# Fitting an antibody to a Rieske domain

The surface this antibody covers is mostly loops, with a short stretch of strand alongside. It combines acidic side chains with a greasy methionine and tryptophan pair, and belongs to a Rieske domain-containing protein from Chloroflexota.

Target: MVDSPKSSSSNYKEVKLGSTNIFTSLPCLISIDQENYFLVQNQSGRYSLLSDVCPHMWGTIIIRDDCFLCPDHGWRFDLSKGICINGPRSQMYNIDVINRNGILFAQFQYQ

Starting antibody Fv: VH: EVKLLESGPGLVQPSQTLSLTCTVSGFSLSFRAFSWVRQPPGKGLEWIAAIGFDDTKYYNSALKSRLSINRDTSKSQVFLKMNSLQTEDTAIYFCTRGGSSGLLDYWGPGTMVTVSS VL: DIQMTQSPPSLSASLGDKVTITCQASQDISNLLAWYQQKPGKAPRQLIRYASTLALGTPSRFSGSGSGRDFSFSISNVASEDIASYYCLQHYDTPTFGAGTKLEIK

In silico complex, binder last:
């Protein structure tokens, strides 16, 4: 049969976050559509958003010491990629961020 | 907009296996946790199972031996199986979601399951 | 499992009254408690999260307080649309609901 519109094809919802100049202290908490995210930057300067919803259960992740912490069950995640450092193989949900001439845009995947 | 919709068999017989499906739209399954909650007629709410977006599974301890929760992100679906049904399992079964700073923030309308010979 | 003891099982109030519902946990659960409203024939709706924080769209006449083991939920100026059952939910561990409180208007 000929190709139909793909059910697994994704459209991205692009959300403007703002100029890099306003994000001077990272990680930084950002609210989008009543959901919270941490804006982070890795050593290469690449930005991303990490959801504050704990992947273990629905606990709210906070910054504590030198990591992200879910206080509900004590899981900790690294500040650059949100990879769990004291529990099973798990990771905070990552949303891609692109930088267009100093303006950041989050790339939310739709189903 | 976020939508959750439960589907199931309606009427089942004792000792059979219940299979429920929650179809989700308006967001990706891959970054939210989901729960099943049931309510027997005229009674209170009972949380029964959850699945995290890392695929970790949680079960009500009294029901754990009979339950299985799974998901298929490519179909935007969450599944619940319950073995060895008894009449006491008659209830409305709700699918519900966890989000930022809260659990069970969006609910489906529920689906009625009647267990009767 | 953490047991939630919710009181009273039912309430009858007049319009404009203040009503209070309590939940007691079998152990310290910090502030990891939410309150839900369920109108007849409908799915529950979250009203309060983390013991005292109003969920989006919750009228300010609803309030919650408490930490540790003892929690309260109040409705000031009860209105006819508040006819519902109300449930607490702890999520410190595997979630458990209180038994519920049915509110009726006289």
């Amino acid at each position: 049969m000929v190709d139909s519109p793909k059910s697994s094809s994704s459209n991205y919802k692009e959300v403007k976050l703002g100029s890099t100049n306003i994000f001077t202290s990272l990680p930084c908490l950002i609210s989008i559509d009543q959901e919270n995210y941490f804006l982070v930057q890795n050593q290469s300067g690449r930005y991303s958003l990490l959801s504050d919803v704990c992947p273990h259960m629905w606990g709210t992740i906070i910054i504590r010491d030198d990591c992200f912490l879910c206080p509900d069950h004590g899981w900790r995640f690294d500040l650059s990629k949100g990879i769990c450092i004291n529990g099973p193989r798990s990771q905070m949900y990552n949303i891609d961020v692109i930088n267009r001439n100093g303006i950041l845009f989050a790339q939310f995947q739709y189903q | 907009e976020v939508k959750l919709l439960e589907s199931g068999p309606g009427l089942v017989q004792p000792s059979q296996t219940l299979s429920l499906t929650c179809t989700v739209s308006g967001f990706s399954l891959s970054f939210r946790a989901f729960s099943w909650v049931r309510q027997p007629p005229g009674k209170g709410l009972e949380w029964i199972a959850a699945i995290g977006f890392d695929d970790t599974k949680y079960y009500n301890s009294a029901l754990k031996s009979r339950l299985s929760i799974n998901r298929d992100t490519s179909k935007s679906q969450v599944f619940l199986k319950m073995n060895s049904l008894q009449t006491e399992d008659t209830a409305i079964y709700f699918c519900t979601r966890g989000g930022s700073s809260g659990l069970l923030d969006y609910w489906g309308p529920g689906t009625m399951v009647t267990v009767s010979s | 499992d953490i047991q939630m003891t919710q009181s009273p099982p039912s309430l009858s109030a007049s319009l404009g009254d203040k009503v209070t519902i309590t939940c007691q946990a079998s152990q310290d659960i910090s502030n990891l408690l939410a309150w839900y409203q369920q109108k007849p024939g409908k799915a529950p709706r979250q009203l309060i999260r983390y013991a005292s924080t109003l969920a989006l769209g919750t009228p300010s006449r609803f309030s919650g307080s408490g930490s540790g083991r003892d929690f309260s939920f109040s409705i000031s100026n009860v209105a006819s649309e508040d006819i519902a059952s109300y449930y607490c939910l702890q999520h410190y561990d595997t979630p458990t609901f209180g038994a519920g409180t049915k509110l009726e208007i006289k």

All structures and binding changes here are a model's predictions, not measurements. H: and L: mark heavy and light chain residues, numbered sequentially along each chain, and unprefixed residues are the target's. Each variant is built from and compared with the current lead, initially the starting antibody.

## H:Gly102 to Val, L:Leu32 to Phe, L:Leu56 to Gln

What comes of changing CDR-H3, CDR-L1 and CDR-L2 together?

Prediction: binding is reduced, and the starting antibody stays. L:Leu32 rests against Asp72 in the lead, L:Leu56 grazes Gln34, and H:Gly102 has no steady contact. The model cannot place the variant reliably, so the cause is unclear.

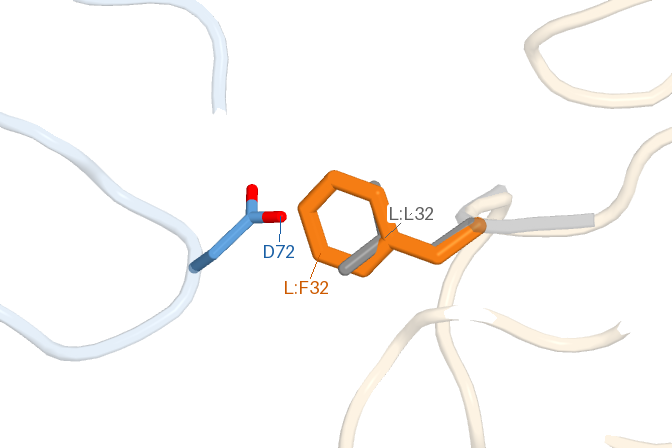
L:Leu32 to Phe near Asp72, overlaid on the earlier pose, with the old side chain gray, the new orange and the target blue. Throughout, dashed lines are the polar contacts of just the one model drawn; the text follows the consensus of the predictions, so the two can differ.

## H:Phe31 to His, H:Asp105 to Lys, L:Ser30 to Asn

How does a charge reversal in CDR-H3 fare, with two other substitutions?

Prediction: binding is greatly improved, making this the current lead. H:Asp105 puts a negative charge near Glu35, whereas lysine forms a salt bridge there and hydrogen bonds to the Gln34 backbone. Turning repulsion into attraction is the likeliest explanation, though it is not isolated. H:His31 keeps the Tyr93 contact, and L:Asn30 finds no steady partner.

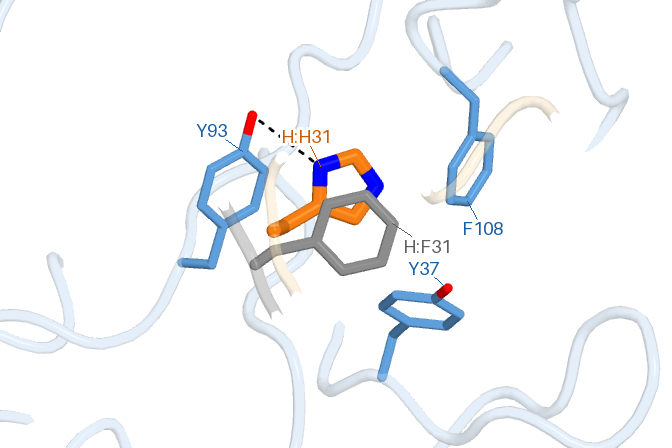
H:Phe31 to His with Tyr37, Tyr93 and Phe108.

## H:Phe34 to Val, H:Leu103 to Phe, L:Asn30 to Ser

What if CDR-H1 loses a ring and CDR-H3 gains one?

Prediction: this is a poorer predicted binder and is dropped. H:Phe103 lies against Trp58 as leucine does, and the other two positions have no steady contact. Elsewhere, H:Phe27 leaves Lys13 and Phe108, and H:Phe53 leaves Tyr93, suggesting an indirect effect on the loops.

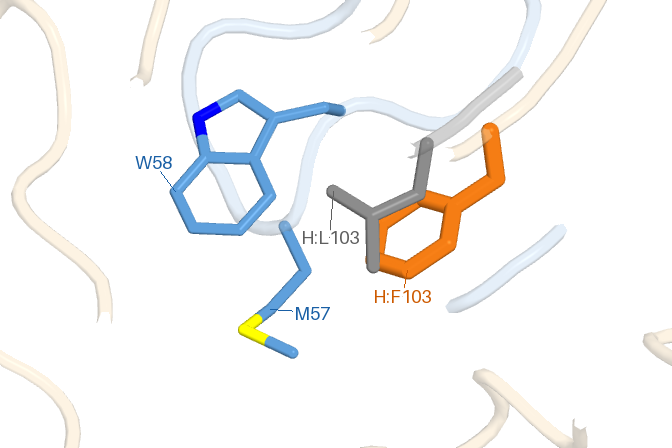
H:Leu103 to Phe beside Met57 and Trp58.

## H:Phe27 to Leu, H:Ser30 to Phe, H:Ala50 to Asn

What does moving a phenylalanine along CDR-H1 do, alongside a polar CDR-H2 substitution?

Prediction: the variant is less likely to bind, by the model, so the lead stands. H:Leu27 gives up Lys13 and Phe108, while H:Phe30 trades hydrogen bonds to Tyr93 and Gln109 for packing. H:Asn50 still meets Trp58. H:Lys105 also loses its salt bridge and hydrogen bond, which may contribute.

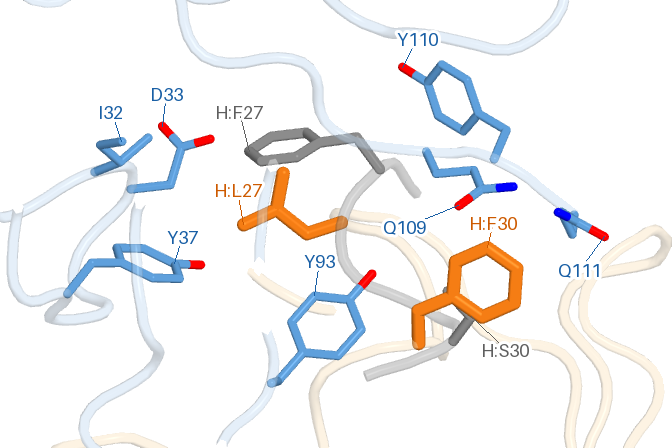
H:Phe27 to Leu and H:Ser30 to Phe near Tyr37, Tyr93 and Gln109.

## H:Leu29 to Phe, H:Ser30 to Asp, H:Tyr106 to Leu

How does the antibody respond to another ring and an acid in CDR-H1, with one ring fewer in CDR-H3?

Prediction: binding is essentially unchanged, and nothing is kept. H:Phe29 gains Phe108, while H:Asp30 holds the hydrogen bond to Tyr93 but not Gln109. H:Leu106 lacks the tyrosine hydroxyl and loses the bond to Glu35. Gains and losses may cancel.

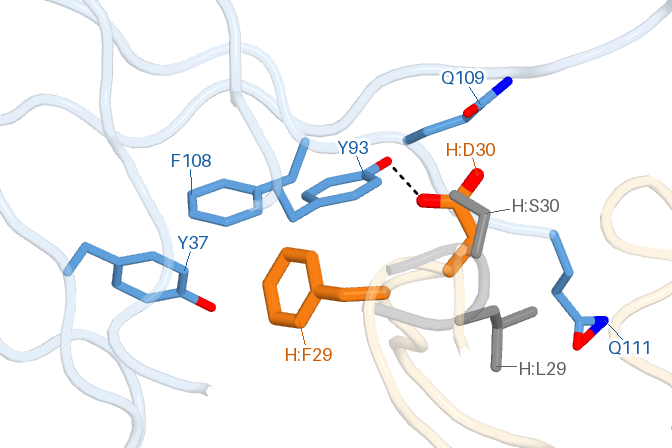
H:Leu29 to Phe and H:Ser30 to Asp near Tyr93, Phe108 and Gln109.

## H:Gly98 to Ala, H:Gly102 to Ser, L:Pro95 to Leu

What follows from replacing two CDR-H3 glycines and a CDR-L3 proline?

Prediction: a much better predicted binder emerges and becomes the current lead. H:Ala98 brings a methyl group against Trp58, where glycine has no steady contact. H:Phe53 also gains Val53 and Trp58, although H:Arg32 loses its Glu35 salt bridge. L:Leu95 brushes Trp58 instead of Met57, and H:Ser102 has no steady partner. Fuller burial of the tryptophan and a stiffer loop are both plausible reasons.

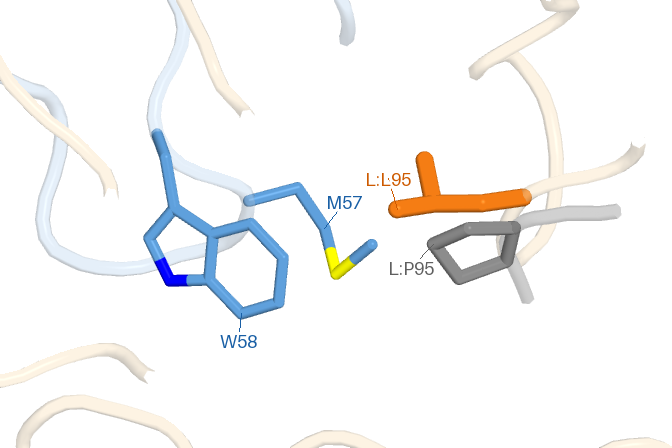
L:Pro95 to Leu beside Met57 and Trp58.

## H:Ser30 to Glu, H:Phe53 to Leu, H:Ser100 to Asn

What happens with one substitution in each heavy chain CDR?

Prediction: binding is sharply reduced, and all three are discarded. H:Ser100 hydrogen bonds to Glu35, Asp52 and the Asn36 backbone, but asparagine keeps only the bond from its own backbone to Glu35. H:Leu53 retains Pro55 while losing Val53, Trp58 and Tyr93. Either loss could be costly. H:Glu30, like serine, makes only glancing contact.

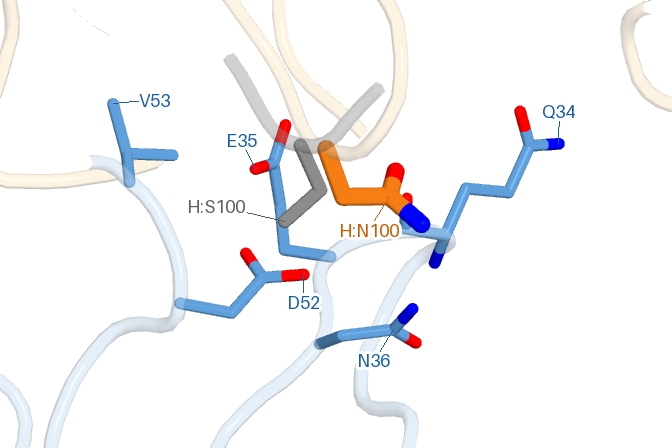
H:Ser100 to Asn among Glu35, Asn36 and Asp52.

## H:Ser28 to Ala, H:Leu29 to Pro, H:Ser30 to Thr

How does rewriting three consecutive CDR-H1 residues play out?

Prediction: the variant is about as likely to bind, by the model, and the lead remains. H:Pro29 gains Tyr93, H:Thr30 loses a faint contact with it, and H:Ala28 still skims Gln109. This stretch appears to contribute little.

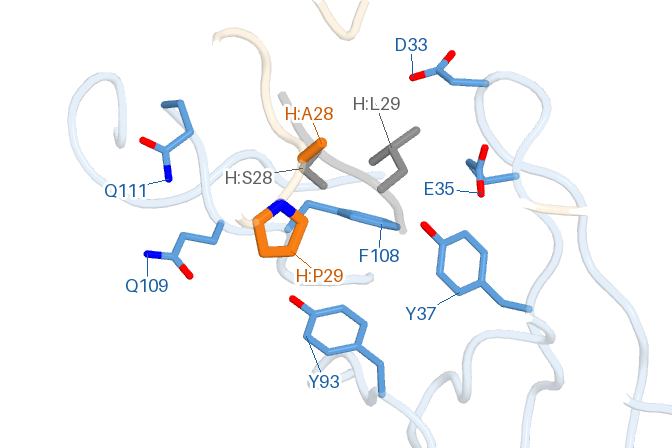
H:Ser28 to Ala and H:Leu29 to Pro near Tyr93, Gln109 and Gln111.

## H:Phe27 to Ala, H:Leu103 to Val, L:Tyr92 to Ser

What is the effect of shrinking three side chains?

Prediction: binding is improved, and this becomes the current lead. H:Val103 still reaches Trp58, and L:Ser92 keeps the hydrogen bond to His73, which uses the antibody's backbone and needs no ring. H:Ala27 exchanges packing against Lys13 and Phe108 for light contact with Tyr110 and Gln111. These contacts do not explain the gain.

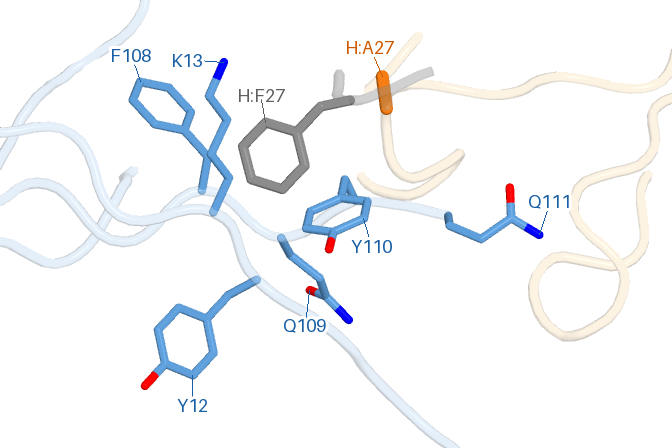
H:Phe27 to Ala with Lys13, Phe108, Tyr110 and Gln111.

## H:Phe34 to Val, H:Val103 to Phe, L:Ser92 to Tyr

What if both CDR3 loops take a ring while CDR-H1 sheds one?

Prediction: this is a far poorer predicted binder and is set aside. H:Phe103 adds Met57 to its Trp58 contact, L:Tyr92 keeps the His73 bond, and H:Val34 has no steady contact. However, H:Phe53 leaves Val53 and Trp58, and H:Arg32 replaces H:Arg97 in bridging to Glu35. Extra bulk may disturb the fit.

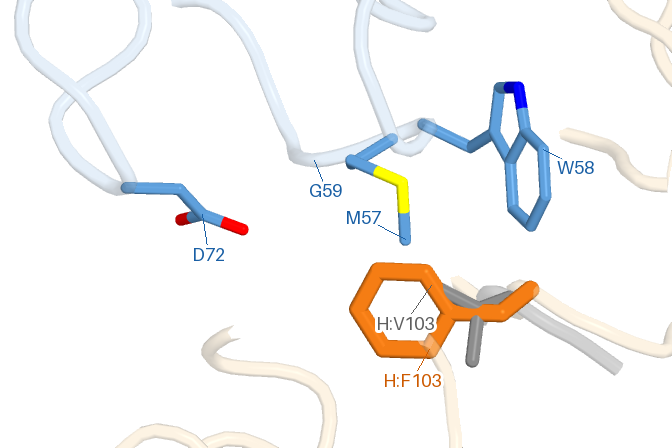
H:Val103 to Phe near Met57 and Trp58.

## H:Ala33 to Pro, H:Val103 to Leu, L:Ser92 to Tyr

How do two reversions combine with a CDR-H1 proline?

Prediction: binding is strongly reduced, leaving the lead in place. H:Pro33 and H:Leu103 preserve their Trp58 contacts, and L:Tyr92 its His73 bond. Yet H:Phe53 again loses Val53 and Trp58, and H:Arg32 leaves Tyr93. Both reversions come from earlier leads, so suspicion falls partly on the proline reshaping its loop.

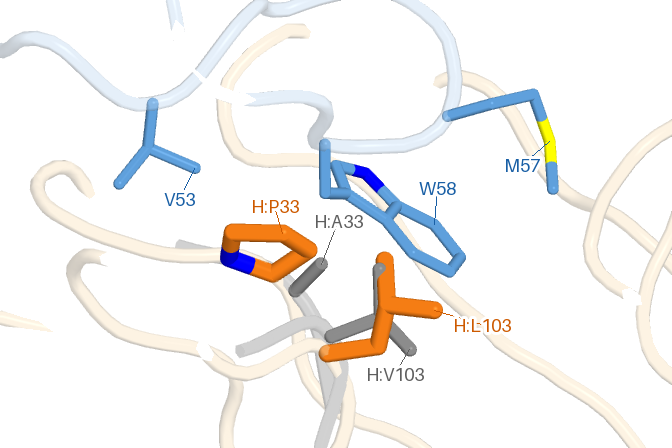
H:Val103 to Leu and H:Ala33 to Pro around Val53, Met57 and Trp58.

## H:His31 to Thr, H:Arg97 to Pro, H:Val103 to Ser

What do a CDR-H3 proline and two small polar residues bring?

Prediction: the variant is much less likely to bind, by the model, and is dropped. In the lead, these positions contact Tyr93, Glu35 and Trp58 respectively. Proline cannot replace arginine's salt bridge, and serine offers little nonpolar surface, but with no dependable structure these explanations remain guesses.

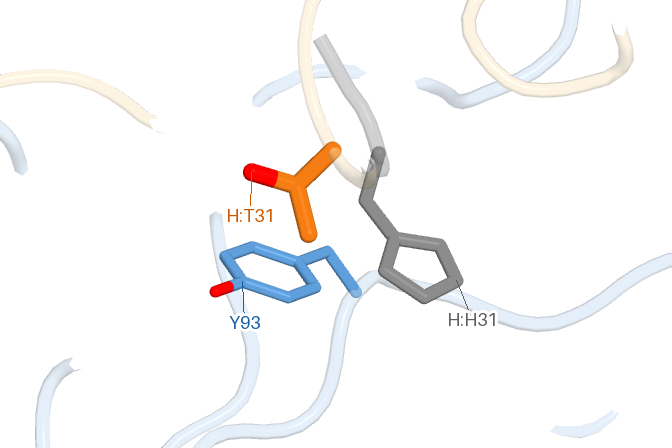
H:His31 to Thr near Tyr93, overlaid on the earlier pose.

## H:Ser28 to Thr, H:Ser35 to Leu, H:Gly99 to Ser

What results from enlarging three small heavy chain residues?

Prediction: binding is greatly reduced, so none carries forward. H:Thr28 and H:Leu35 firm up weak contacts with Tyr110 and Trp58, while H:Ser99 grazes Glu35 and Val53 as glycine does. H:Phe53 once more loses Val53 and Trp58, perhaps because leucine crowds the tryptophan's surroundings.

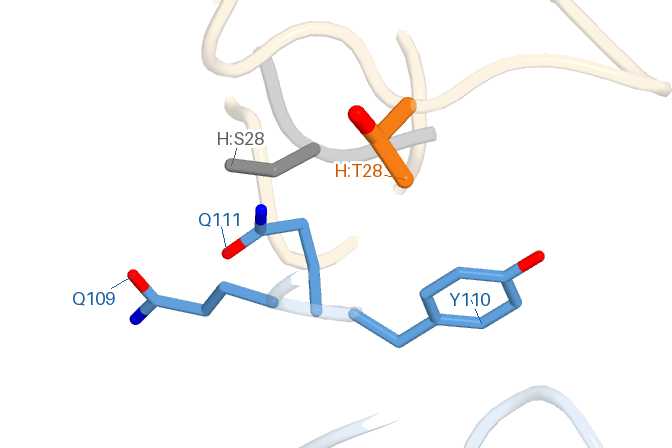
H:Ser28 to Thr beside Gln109, Tyr110 and Gln111.

## H:His31 to Phe, H:Ala98 to Phe, L:Tyr50 to Arg

How do two heavy chain phenylalanines and a CDR-L2 arginine fare?

Prediction: the result is a much poorer predicted binder, and the lead holds. L:Arg50 forms a salt bridge with Asp72 but forfeits tyrosine's hydrogen bonds to Asp72 and the Thr60 backbone. L:Arg49 loses Thr60 too. H:Phe98 meets Trp58 while H:Val103 loses it, suggesting competition for space. H:Phe31 keeps Tyr93.

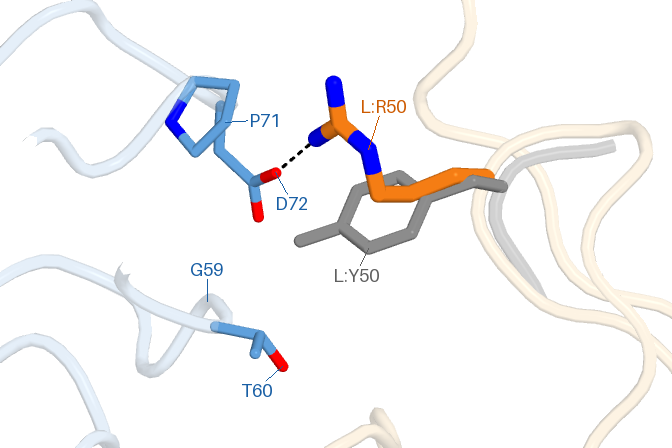
L:Tyr50 to Arg near Thr60, Pro71 and Asp72.

## H:Ser28 to Asn, H:Gly99 to Lys, H:Ser100 to Tyr

What do larger residues do in mid CDR-H3 and CDR-H1?

Prediction: binding is sharply reduced, and the variant is not kept. The antibody shifts on the target. H:Tyr100 bonds to the Gln34 and Glu35 backbones but loses serine's links to Asn36 and Asp52. H:Lys99 only skims Gln34 and Glu35, and H:Lys105 loses its bonds to both. H:Asn28 stays peripheral. The site probably lacks room for this bulk.

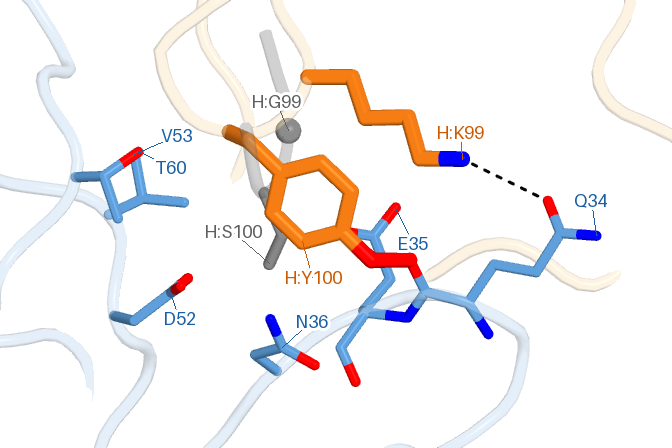
H:Ser100 to Tyr and H:Gly99 to Lys near Gln34, Glu35, Asn36 and Asp52.

## What this target wants

The best design is the lead that introduces H:Ala27, H:Val103 and L:Ser92. It also carries H:His31, H:Ala98, H:Ser102, H:Lys105, L:Asn30 and L:Leu95. It is a far better predicted binder than the start, with a confidently modelled interface.

Final antibody: VH: EVKLLESGPGLVQPSQTLSLTCTVSGASLSHRAFSWVRQPPGKGLEWIAAIGFDDTKYYNSALKSRLSINRDTSKSQVFLKMNSLQTEDTAIYFCTRAGSSSVLKYWGPGTMVTVSS VL: DIQMTQSPPSLSASLGDKVTITCQASQDINNLLAWYQQKPGKAPRQLIRYASTLALGTPSRFSGSGSGRDFSFSISNVASEDIASYYCLQHSDTLTFGAGTKLEIK

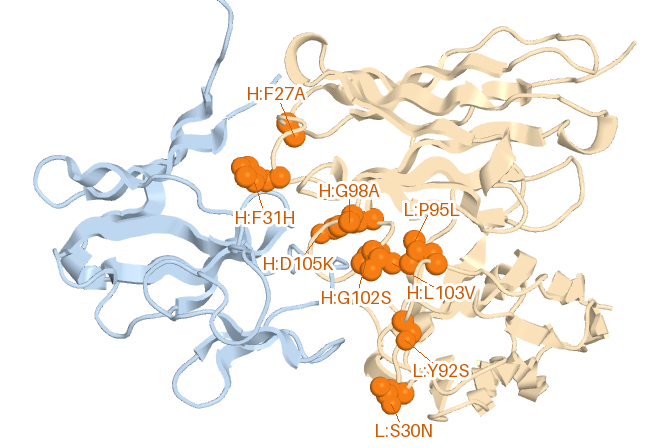
The final complex, with the target pale blue, the antibody pale orange and changed side chains as orange spheres.

Since substitutions always come in groups, individual preferences are inferences. Around Glu35, the predictions favor positive charge from H:Arg97 and H:Lys105, plus a small hydroxyl-bearing H:Ser100 that also reaches Asn36 and Asp52. Around Trp58, they favor compact nonpolar residues, H:Ala33, H:Ala50, H:Ala98 and H:Val103, flanked by the rings of H:Phe53 and H:Tyr58.

H:His31 and H:Arg32 cover Tyr93. On the light chain, the favored arrangement has L:Tyr50 hydrogen bonding to Thr60 and Asp72, L:Arg49 to Thr60, and the L:Ser92 backbone to His73.

The predictions argue against an acid near Glu35, larger residues at H:99 and H:100, and added bulk that disturbs H:Phe53 or H:Val103 beside Trp58.